# Nanobody design against ribonuclease VapC

The target is ribonuclease VapC from Geodermatophilaceae.

Target sequence: MTLVVDSSAVVAALVNDGPEGDWAREAMEGQPLAAPAHLFVEVSNSLRRNVMAGHLTRDVAALAHHDLAQLRVAVFGFEPFAERVWELHPTVTAYDAAYVALAEELDVPVVTLDRRLARANGPTCTFLTPD

Starting nanobody, numbered sequentially along the chain: QVQLVESGGGLVQAGGSLRLSCGASGTTFSPYSMGWYRQASGKQRELVASIFRRGIIIYADSVKGRFTISRDNAKNTVYLQMNSLKPEDTAVYYCKARLKIDGKYYKYWGQGTQVTVSS

Predicted complex (target, then binder):
């Protein structure tokens, strides 16, 4: 089943050695993945922040960033979703709304570790979370 | 009430072409998006192509360059031109419309049309 993956799920899959990382890798394994084009920039920036904060070593982040660049994800542009992204703004950030709008059009779940997103008013898609 | 009726499916040899049509009927109809989904035996339904009311189009990666979605607003009809067909394109093809009515989104499905691509 095609799944929309957000940046939290991808970051966890790439760098989290604990249960949430195991969950993310397992949820995504063998599945066709889709995301907004900004997924890659968002994950790249998250890896940067984790290095700057001392949560990741530079070597681990560099390997994760290489793996990010090789990730097979069907990428979708912003323009088809612009109207729906704006409609969601009262309760969902524009970054998150793009994942929601894509999942709503594709009629597939969003894989996320962000429970606030999964519980937000506005989205009509389903969410897959660790719990 | 919106009703969607697909047509144009059939059997075709690999490398061939088919054109699917989806006619919409009901009250005044201005969909947020219309598109084509397919479901192969034993698999989940997947997007093939969708066209939004502003004319913006999205395609699944597997069909880019081979399939073309188009719309005739005067006839409330959406078309899928399928060229260079492969056996893996074999599926039931469904038309879907998403309508925005009073700030809410509604989805409607057609009955499906079989496309079979032989080797």
């Amino acid at each position: 089943m095609t799944l929309v993956v957000d940046s939290s799920a991808v970051v966890a899959a790439l760098v989290n050695d604990g249960p949430e990382g195991d969950w993310a890798r397992e949820a995504m394994e063998g599945q066709p993945l889709a995301a907004p084009a900004h997924l890659f920039v968002e994950v790249s920036n998250s890896l940067r922040r984790n290095v700057m904060a001392g949560h990741l070593t530079r070597d681990v982040a560099a390997l994760a960033h290489h793996d990010l660049a090789q990730l097979r994800v069907a990428v979708f542009g912003f323009e088809p979703f612009a109207e729906r992204v704006w409609e969601l703004h009262p309760t969902v950030t524009a970054y998150d709304a793009a994942y929601v709008a894509l999942a709503e059009e594709l009629d597939v779940p969003v894989v996320t570790l962000d429970r606030r997103l999964a519980r937000a008013n506005g989205p009509t898609c389903t969410f897959l979370t660790p719990d | 009430q919106v009703q969607l009726v697909e047509s144009g499916g059939g059997l075709v040899q690999a490398g061939g072409s088919l054109r699917l049509s989806c006619g919409a009927s009901g009250t005044t109809f201005s969909p947020y998006s219309m598109g084509w989904y397919r479901q192969a035996s034993g698999k989940q339904r997947e997007l093939v192509a969708s066209i939004f009311r502003r004319g913006i189009i999205i395609y699944a990666d597997s069909v880019k360059g081979r399939f073309t979605i188009s719309r005739d607003n005067a006839k409330n009809t959406v078309y899928l031109q399928m060229n260079s067909l492969k056996p893996e394109d074999t599926a039931v093809y469904y038309c879907k419309a998403r309508l925005k009515i009073d700030g809410k989104y509604y989805k409607y499905w057609g009955q499906g049309t079989q496309v079979t691509v032989s080797s």

All structures and binding outcomes here are computed predictions, not assay measurements.

## Round 1: Phe52Met, Arg98Leu, Asp102Ser, Tyr105Phe

In the binder's CDR2, Phe52 rests against target Pro80, Phe81 and Glu105. In CDR3, Arg98 lies along target Glu104 and forms a salt bridge with Glu105, Tyr105 touches target Arg84 and hydrogen-bonds to Glu87, and Asp102 has no lasting contact.

After these swaps, the binder is predicted to hold the target far more loosely than its parent, the starting design. No reliable pose emerges. Losing a ring, a positive charge and a hydroxyl at the interface could each contribute.

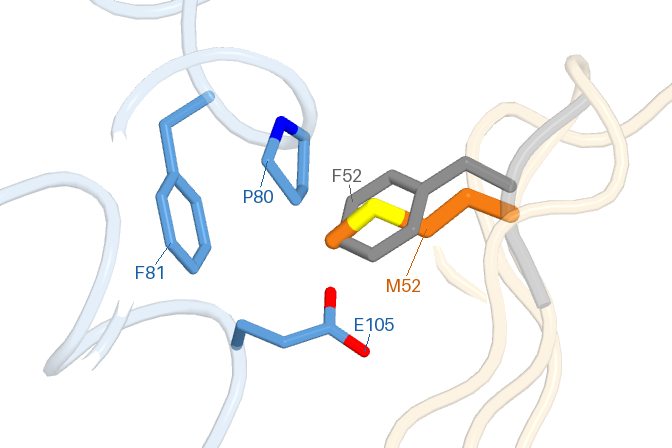
Phe52Met beside target Pro80, Phe81 and Glu105, with the old side chain gray, the new one orange and target residues blue. The close-ups each come from a single predicted structure, whose polar contacts are dashed; a bond that most other predictions lack is treated as absent in the text.

## Round 2: Arg98Leu, Lys100Tyr

Both swaps remove positive charge from CDR3, where Arg98 pairs with target Glu105 and Lys100 with target Glu87.

With this variant, binding is expected to fall sharply relative to the parent, and its placement is uncertain. Neutral side chains cannot form salt bridges, which probably matters on such an acidic surface. The starting design remains the parent.

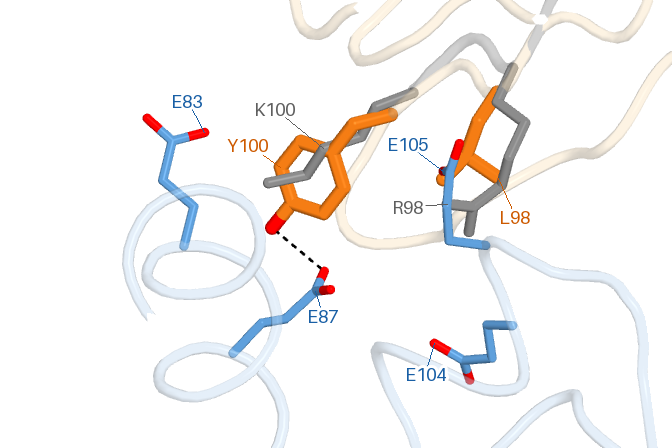
Lys100Tyr and Arg98Leu with target Glu83, Glu87, Glu104 and Glu105.

## Round 3: Arg54Thr, Tyr105Trp

Arg54 in CDR2 only grazes target Glu79. Tyr105 in CDR3 lies against target Arg84 and Glu87, hydrogen-bonding to the latter.

The takeaway for this pair is that predicted binding improves, and the variant becomes the parent. Trp105 gives up the hydrogen bond but keeps both neighbors and reaches target Thr124, while Thr54 brushes target Glu83. Binder Ser50 settles against target Glu105, and binder Arg98 gains a salt bridge to Glu104, though it also nears the like-charged Arg84. The larger ring's coverage may help, but neither swap is tested alone.

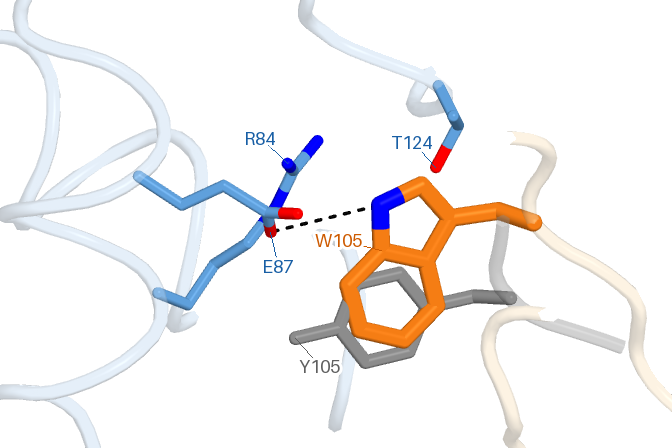
Tyr105Trp with target Arg84, Glu87 and Thr124.

## Round 4: Ile57Ala

Ile57 sits in CDR2 between two contacting residues but has no sustained contact with the target itself.

By the model's reckoning, Ile57Ala is a stronger binder than the parent, and it is carried forward. Ala57 also stays clear of the target, so contacts do not explain the gain.

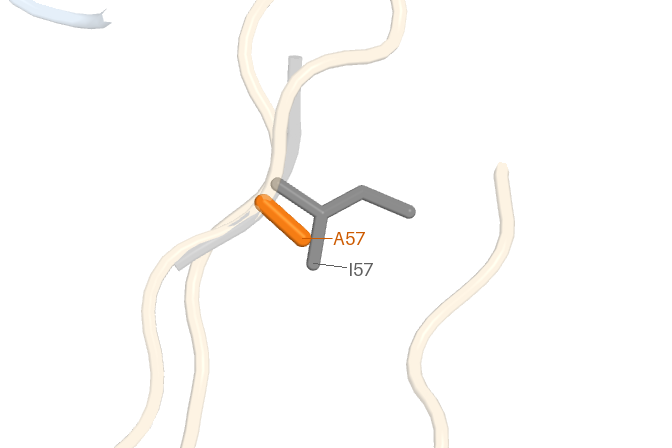
Ile57Ala, with no target residue near enough to draw.

## Round 5: Ser50Gly, Phe52Leu

In CDR2, Ser50 touches and hydrogen-bonds to target Glu105, while Phe52 covers target Pro80, Phe81 and Glu105.

Carrying both swaps, the binder is predicted to attach far less firmly, and the model cannot place it with confidence. Glycine has no hydroxyl and leucine no flat ring, so the fit around target Glu105 may suffer from both sides.

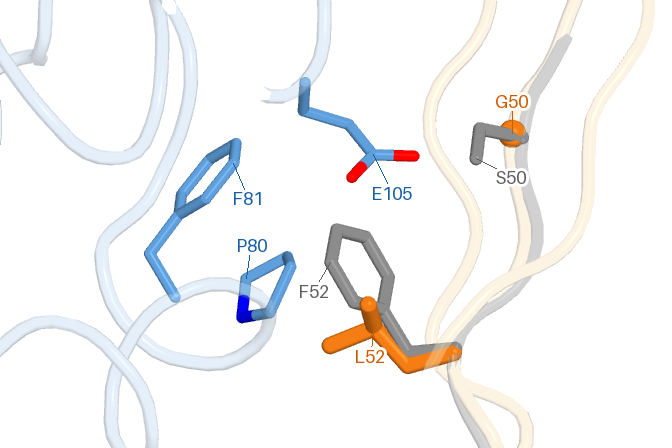
Phe52Leu and Ser50Gly, laid onto the parent's pose, with target Pro80, Phe81 and Glu105.

## Round 6: Phe29Glu, Ser30Thr, Ile56Leu, Ile101Arg

Ile56 in CDR2 rests on target Glu79 and Pro80. Phe29 and Ser30 in CDR1 and Ile101 in CDR3 make no regular contact.

After these swaps, the modelled binder holds the target more tightly than the parent, and it becomes the new parent. Leu56 keeps the same partners and the other new residues stay off the target. The contacts offer no explanation, and no single swap can be credited.

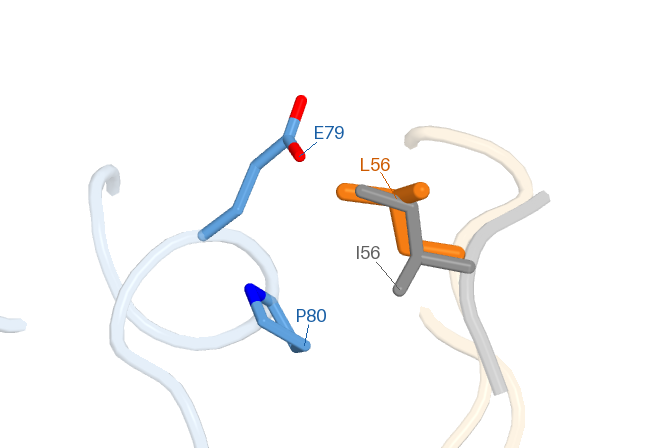
Ile56Leu with target Glu79 and Pro80.

## Round 7: Arg98Gly

Arg98 in CDR3 forms salt bridges with target Glu104 and Glu105, close to the positive Arg84.

Once this side chain is removed, binding is expected to decrease relative to the parent. Gly98 loses touch with the target. Binder Lys96 trades a salt bridge with target Asp107 for a hydrogen bond to the Glu104 backbone, binder Trp109 meets Asp107, and binder Trp105 leaves Thr124. The arginine's attraction to the glutamates seems to outweigh any repulsion from Arg84.

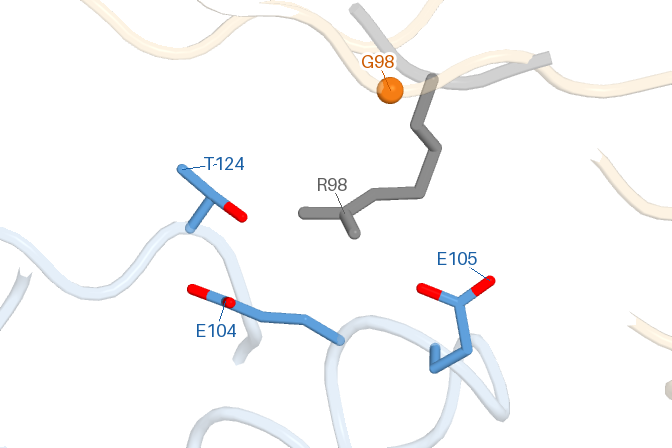
Arg98Gly with target Glu104, Glu105 and Thr124.

## Round 8: Ser33Arg

Ser33 in CDR1 hydrogen-bonds to target Glu105.

Here the takeaway is that predicted binding deteriorates severely, with no dependable pose. Although its charge complements glutamate, arginine is probably too bulky for a site already ringed by binder Ser50, Phe52 and Arg98.

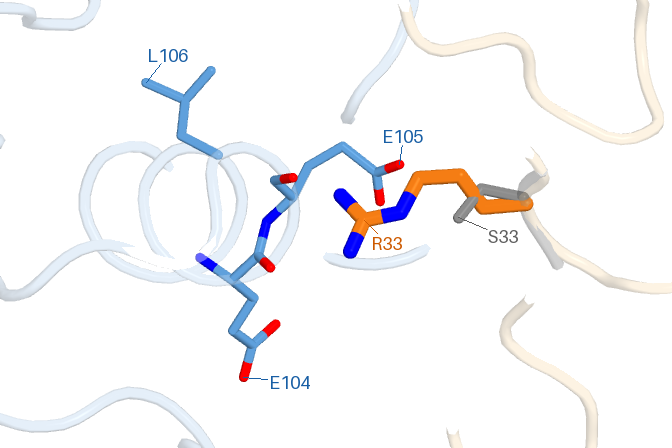
Ser33Arg, laid onto the parent's pose, with target Glu104, Glu105 and Leu106.

## Round 9: Phe52Leu

This swap from round 5 now appears alone, replacing the CDR2 ring that spans target Pro80, Phe81 and Glu105.

The model rates the variant a much weaker binder than the parent. Leu52 reaches only Pro80, suggesting that hydrophobicity without the ring's shape is insufficient. This swap alone could account for round 5, leaving the effect of Ser50Gly unknown.

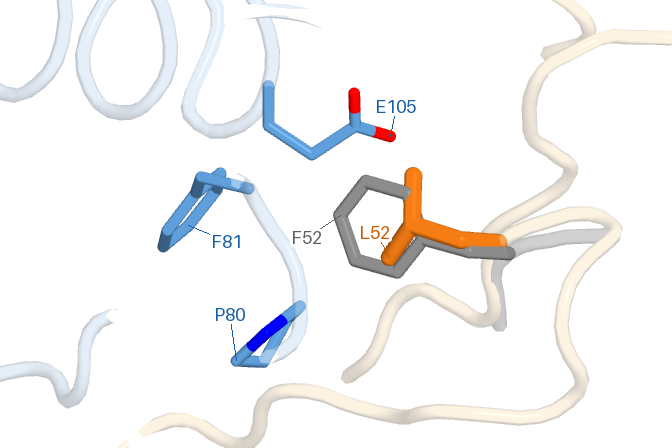
Phe52Leu with target Pro80, Phe81 and Glu105.

## Round 10: Phe52Tyr

This swap adds a hydroxyl to the binder ring lying against target Pro80, Phe81 and Glu105.

Carrying tyrosine, the binder is expected to attach much less firmly. Tyr52 keeps these partners and even hydrogen-bonds to Glu105, while framework Gln44 loses target Met1. Those changes hardly explain so large a drop, though burying a polar group in a snug site may be costly.

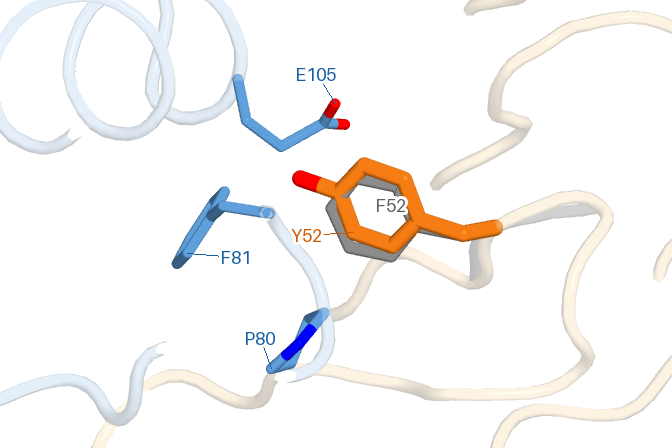
Phe52Tyr with target Pro80, Phe81 and Glu105.

## Round 11: Tyr32His, Arg98Lys, Lys100Asn, Lys107Tyr

Tyr32 in CDR1 leans on target Glu83 and Arg84. In CDR3, Arg98 pairs with target Glu104 and Glu105, Lys100 with Glu87, and Lys107 with Asp107.

After these swaps, the predicted hold is far looser than the parent's. His32 only skims its partners, Lys98 keeps just Glu105, and Asn100 loses contact. Tyr107 leaves target Asp107 to touch and hydrogen-bond to Thr124, which apparently cannot make up for the lost packing and charge pairing.

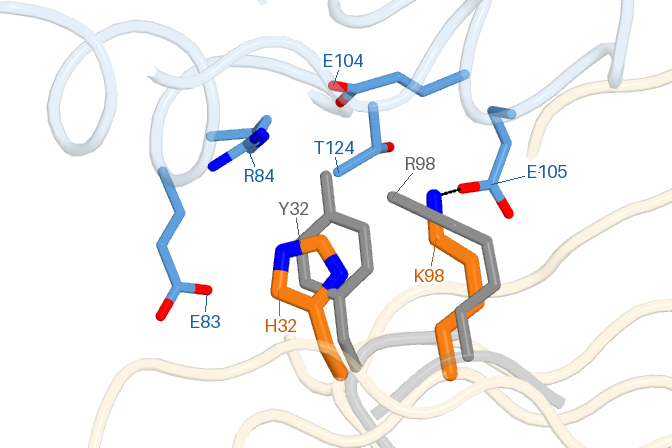
Arg98Lys and Tyr32His with target Glu83, Arg84, Glu104, Glu105 and Thr124.

## Round 12: Ser33Asn, Phe52Tyr, Ile58Met, Lys107Arg

Binder Ser33 hydrogen-bonds to target Glu105. Phe52 and Ile58 in CDR2 share target Pro80, Phe81 and Glu105, with Ile58 also reaching Phe76. Binder Lys107 pairs with target Asp107.

With this set, binding is expected to drop steeply, and no convincing pose is found. Phe52Tyr is very costly alone, so little can be inferred about the other swaps.

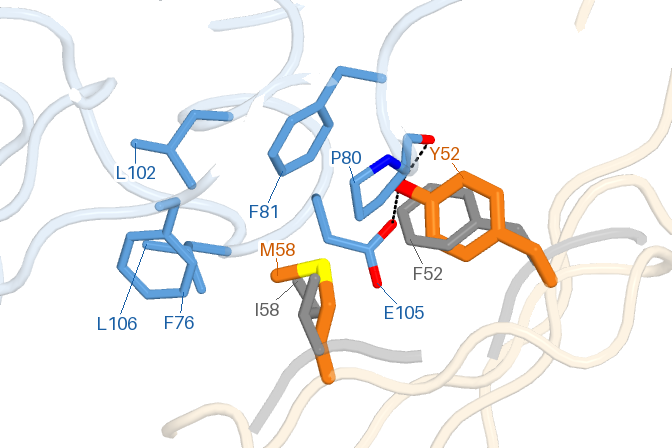
Ile58Met and Phe52Tyr with target Phe76, Pro80, Phe81, Leu102, Glu105 and Leu106.

## Round 13: Phe52Trp, Arg53Gln, Leu56Phe, Lys107Ala

In CDR2, Phe52 covers target Pro80, Phe81 and Glu105, Arg53 forms a salt bridge with Glu83, and Leu56 touches Glu79 and Pro80. Lys107 in CDR3 pairs with target Asp107.

The upshot is that predicted binding deteriorates greatly, and the binder's position is unresolved. Tryptophan may overfill the site at 52, and the lost positive charges may add to the damage.

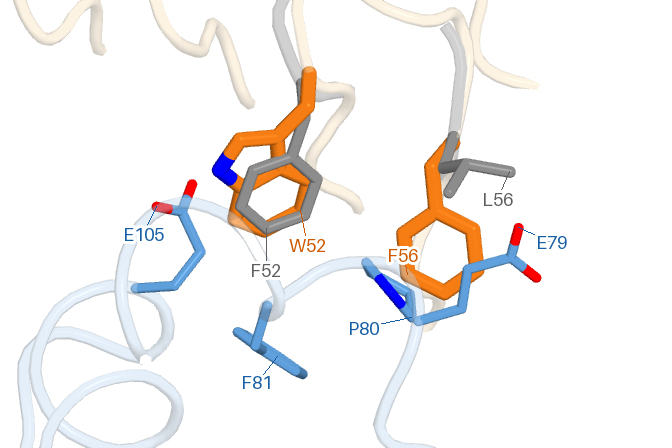
Phe52Trp and Leu56Phe, laid onto the parent's pose, with target Glu79, Pro80, Phe81 and Glu105.

## Round 14: Tyr32Ser, Tyr59Asp

Tyr32 in CDR1 lies against target Glu83 and Arg84, while Tyr59 in CDR2 just brushes target Phe76.

By the model's estimate, this is a far weaker binder than the parent, with no trustworthy pose. Serine probably cannot cover what the ring did, and aspartate adds negative charge against an acidic target. Either could be responsible.

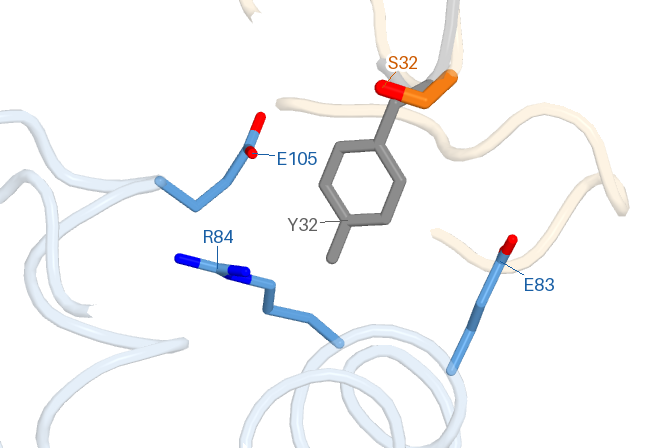
Tyr32Ser, laid onto the parent's pose, with target Glu83, Arg84 and Glu105.

## Round 15: Leu56Phe, Lys107Gly

Binder Leu56 rests on target Glu79 and Pro80, and binder Lys107 forms a salt bridge with target Asp107.

Carrying these swaps, the binder is predicted to attach about as firmly as the parent, which is retained. Phe56 keeps the same partners, while Gly107 makes no contact. Unless the effects cancel, position 56 accepts a larger hydrophobe and this salt bridge is dispensable, perhaps because binder Lys96 also pairs with Asp107 in the parent.

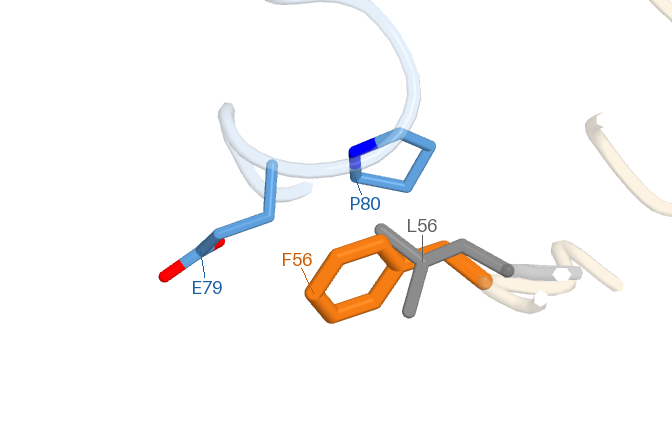
Leu56Phe with target Glu79 and Pro80.

## Round 16: Phe52Pro

Proline replaces the CDR2 ring that contacts target Pro80, Phe81 and Glu105.

After this swap, the computed hold is much looser than the parent's. Pro52 touches only Pro80. Binder Tyr32 gains a hydrogen bond to the target Arg84 backbone, but binder Arg98 no longer lies against Glu104. Like leucine, proline seems too small to fill the site, and it may also strain the backbone.

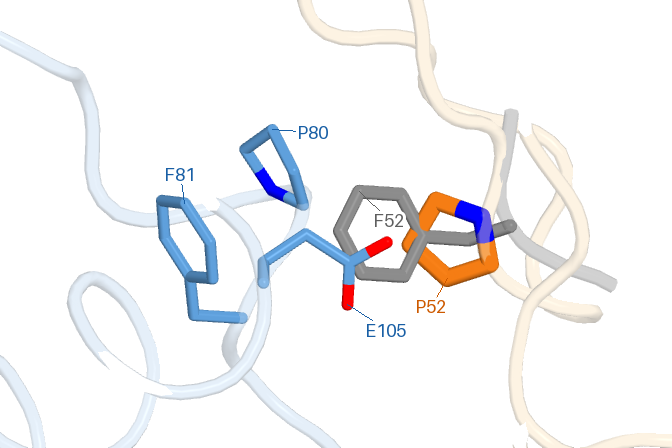
Phe52Pro with target Pro80, Phe81 and Glu105.

## Round 17: Trp105Ile

Trp105 in CDR3 spreads across target Arg84, Glu87 and Thr124.

With isoleucine there, binding is expected to decrease greatly relative to the parent. Ile105 only glances off Arg84 and Thr124 and loses Glu87. A broad aromatic face probably suits these long target side chains better than a short branched group.

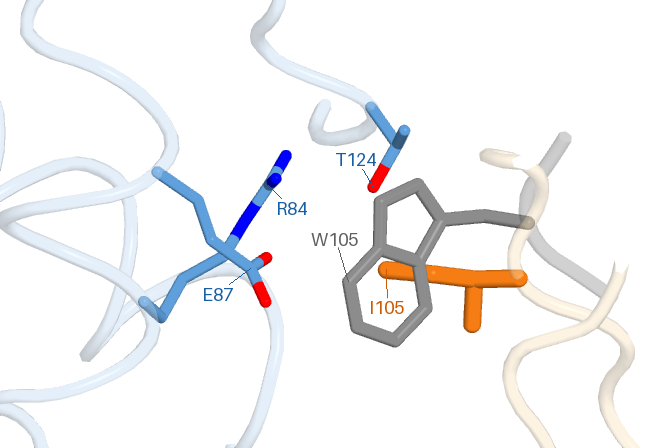
Trp105Ile with target Arg84, Glu87 and Thr124.

## Round 18: Tyr32Lys, Arg53Gly, Ile58Leu, Tyr59Asn

Binder Tyr32 touches target Glu83 and Arg84, and Arg53 pairs with Glu83. Binder Ile58 contacts target Phe76, Pro80, Phe81 and Glu105, while Tyr59 lightly meets Phe76.

The takeaway is a severe decline in predicted binding, without a settled pose. Losing the ring at 32 and the salt bridge at 53 could strip support around target Glu83, but the swaps cannot be separated.

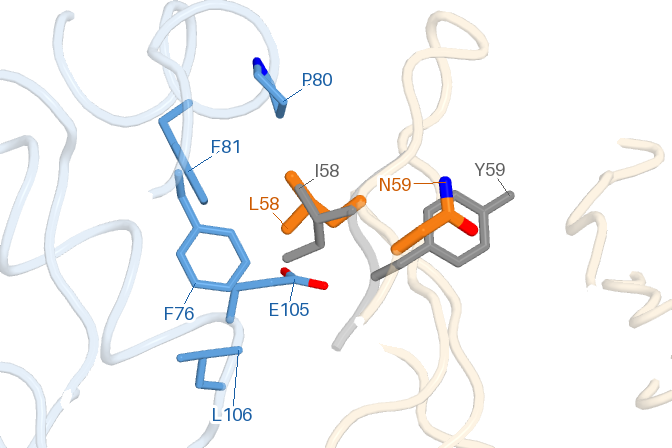
Ile58Leu and Tyr59Asn with target Phe76, Pro80, Phe81, Glu105 and Leu106.

## Final design

The best design is the round 6 variant, carrying Phe29Glu, Ser30Thr, Arg54Thr, Ile56Leu, Ile57Ala, Ile101Arg and Tyr105Trp. It is predicted to bind far better than the start, with a confidently modelled interface.

Final sequence: QVQLVESGGGLVQAGGSLRLSCGASGTTETPYSMGWYRQASGKQRELVASIFRTGLAIYADSVKGRFTISRDNAKNTVYLQMNSLKPEDTAVYYCKARLKRDGKWYKYWGQGTQVTVSS

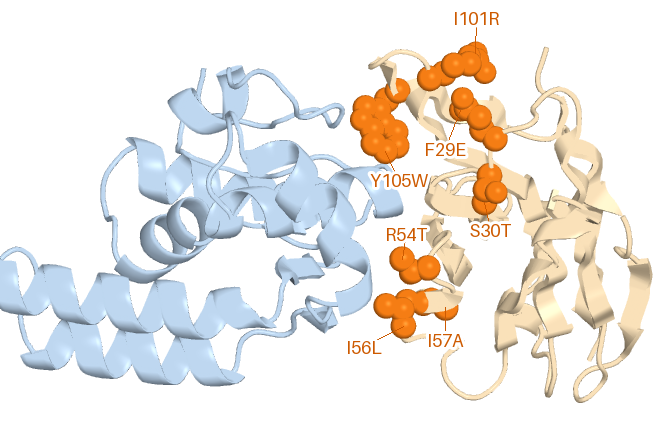
The final complex, with the target pale blue, the binder pale orange and side chains that differ from the start as orange spheres.

## What this target wants from a binder

The predictions favor close packing on the target's helical patch at Pro80 and Phe81. Binder position 52 needs phenylalanine: leucine, proline and tyrosine each weaken predicted binding greatly. Ile58 and a hydrophobe at 56 flank it. A broad aromatic is favored at binder 105, over target Arg84 and Glu87, and Tyr32 appears worth keeping, although it is only changed in combination.

Target Glu105 is the polar center, met by the small hydroxyl-bearing Ser33 and Ser50, by Arg98 and, at its backbone, by framework Tyr37. Binder Arg53, Lys96 and Lys100 pair with target Glu83, Asp107 and Glu87, though none is tested alone, while Lys107 looks more expendable. Framework Gln44 and Leu47 add contacts with target Met1 and Leu106.

The predictions argue against bulk at binder 33, substitution at 52, a small aliphatic residue at 105 and removal of Arg98. An added hydrogen bond or a complementary charge is unlikely to help where the side chain fits poorly.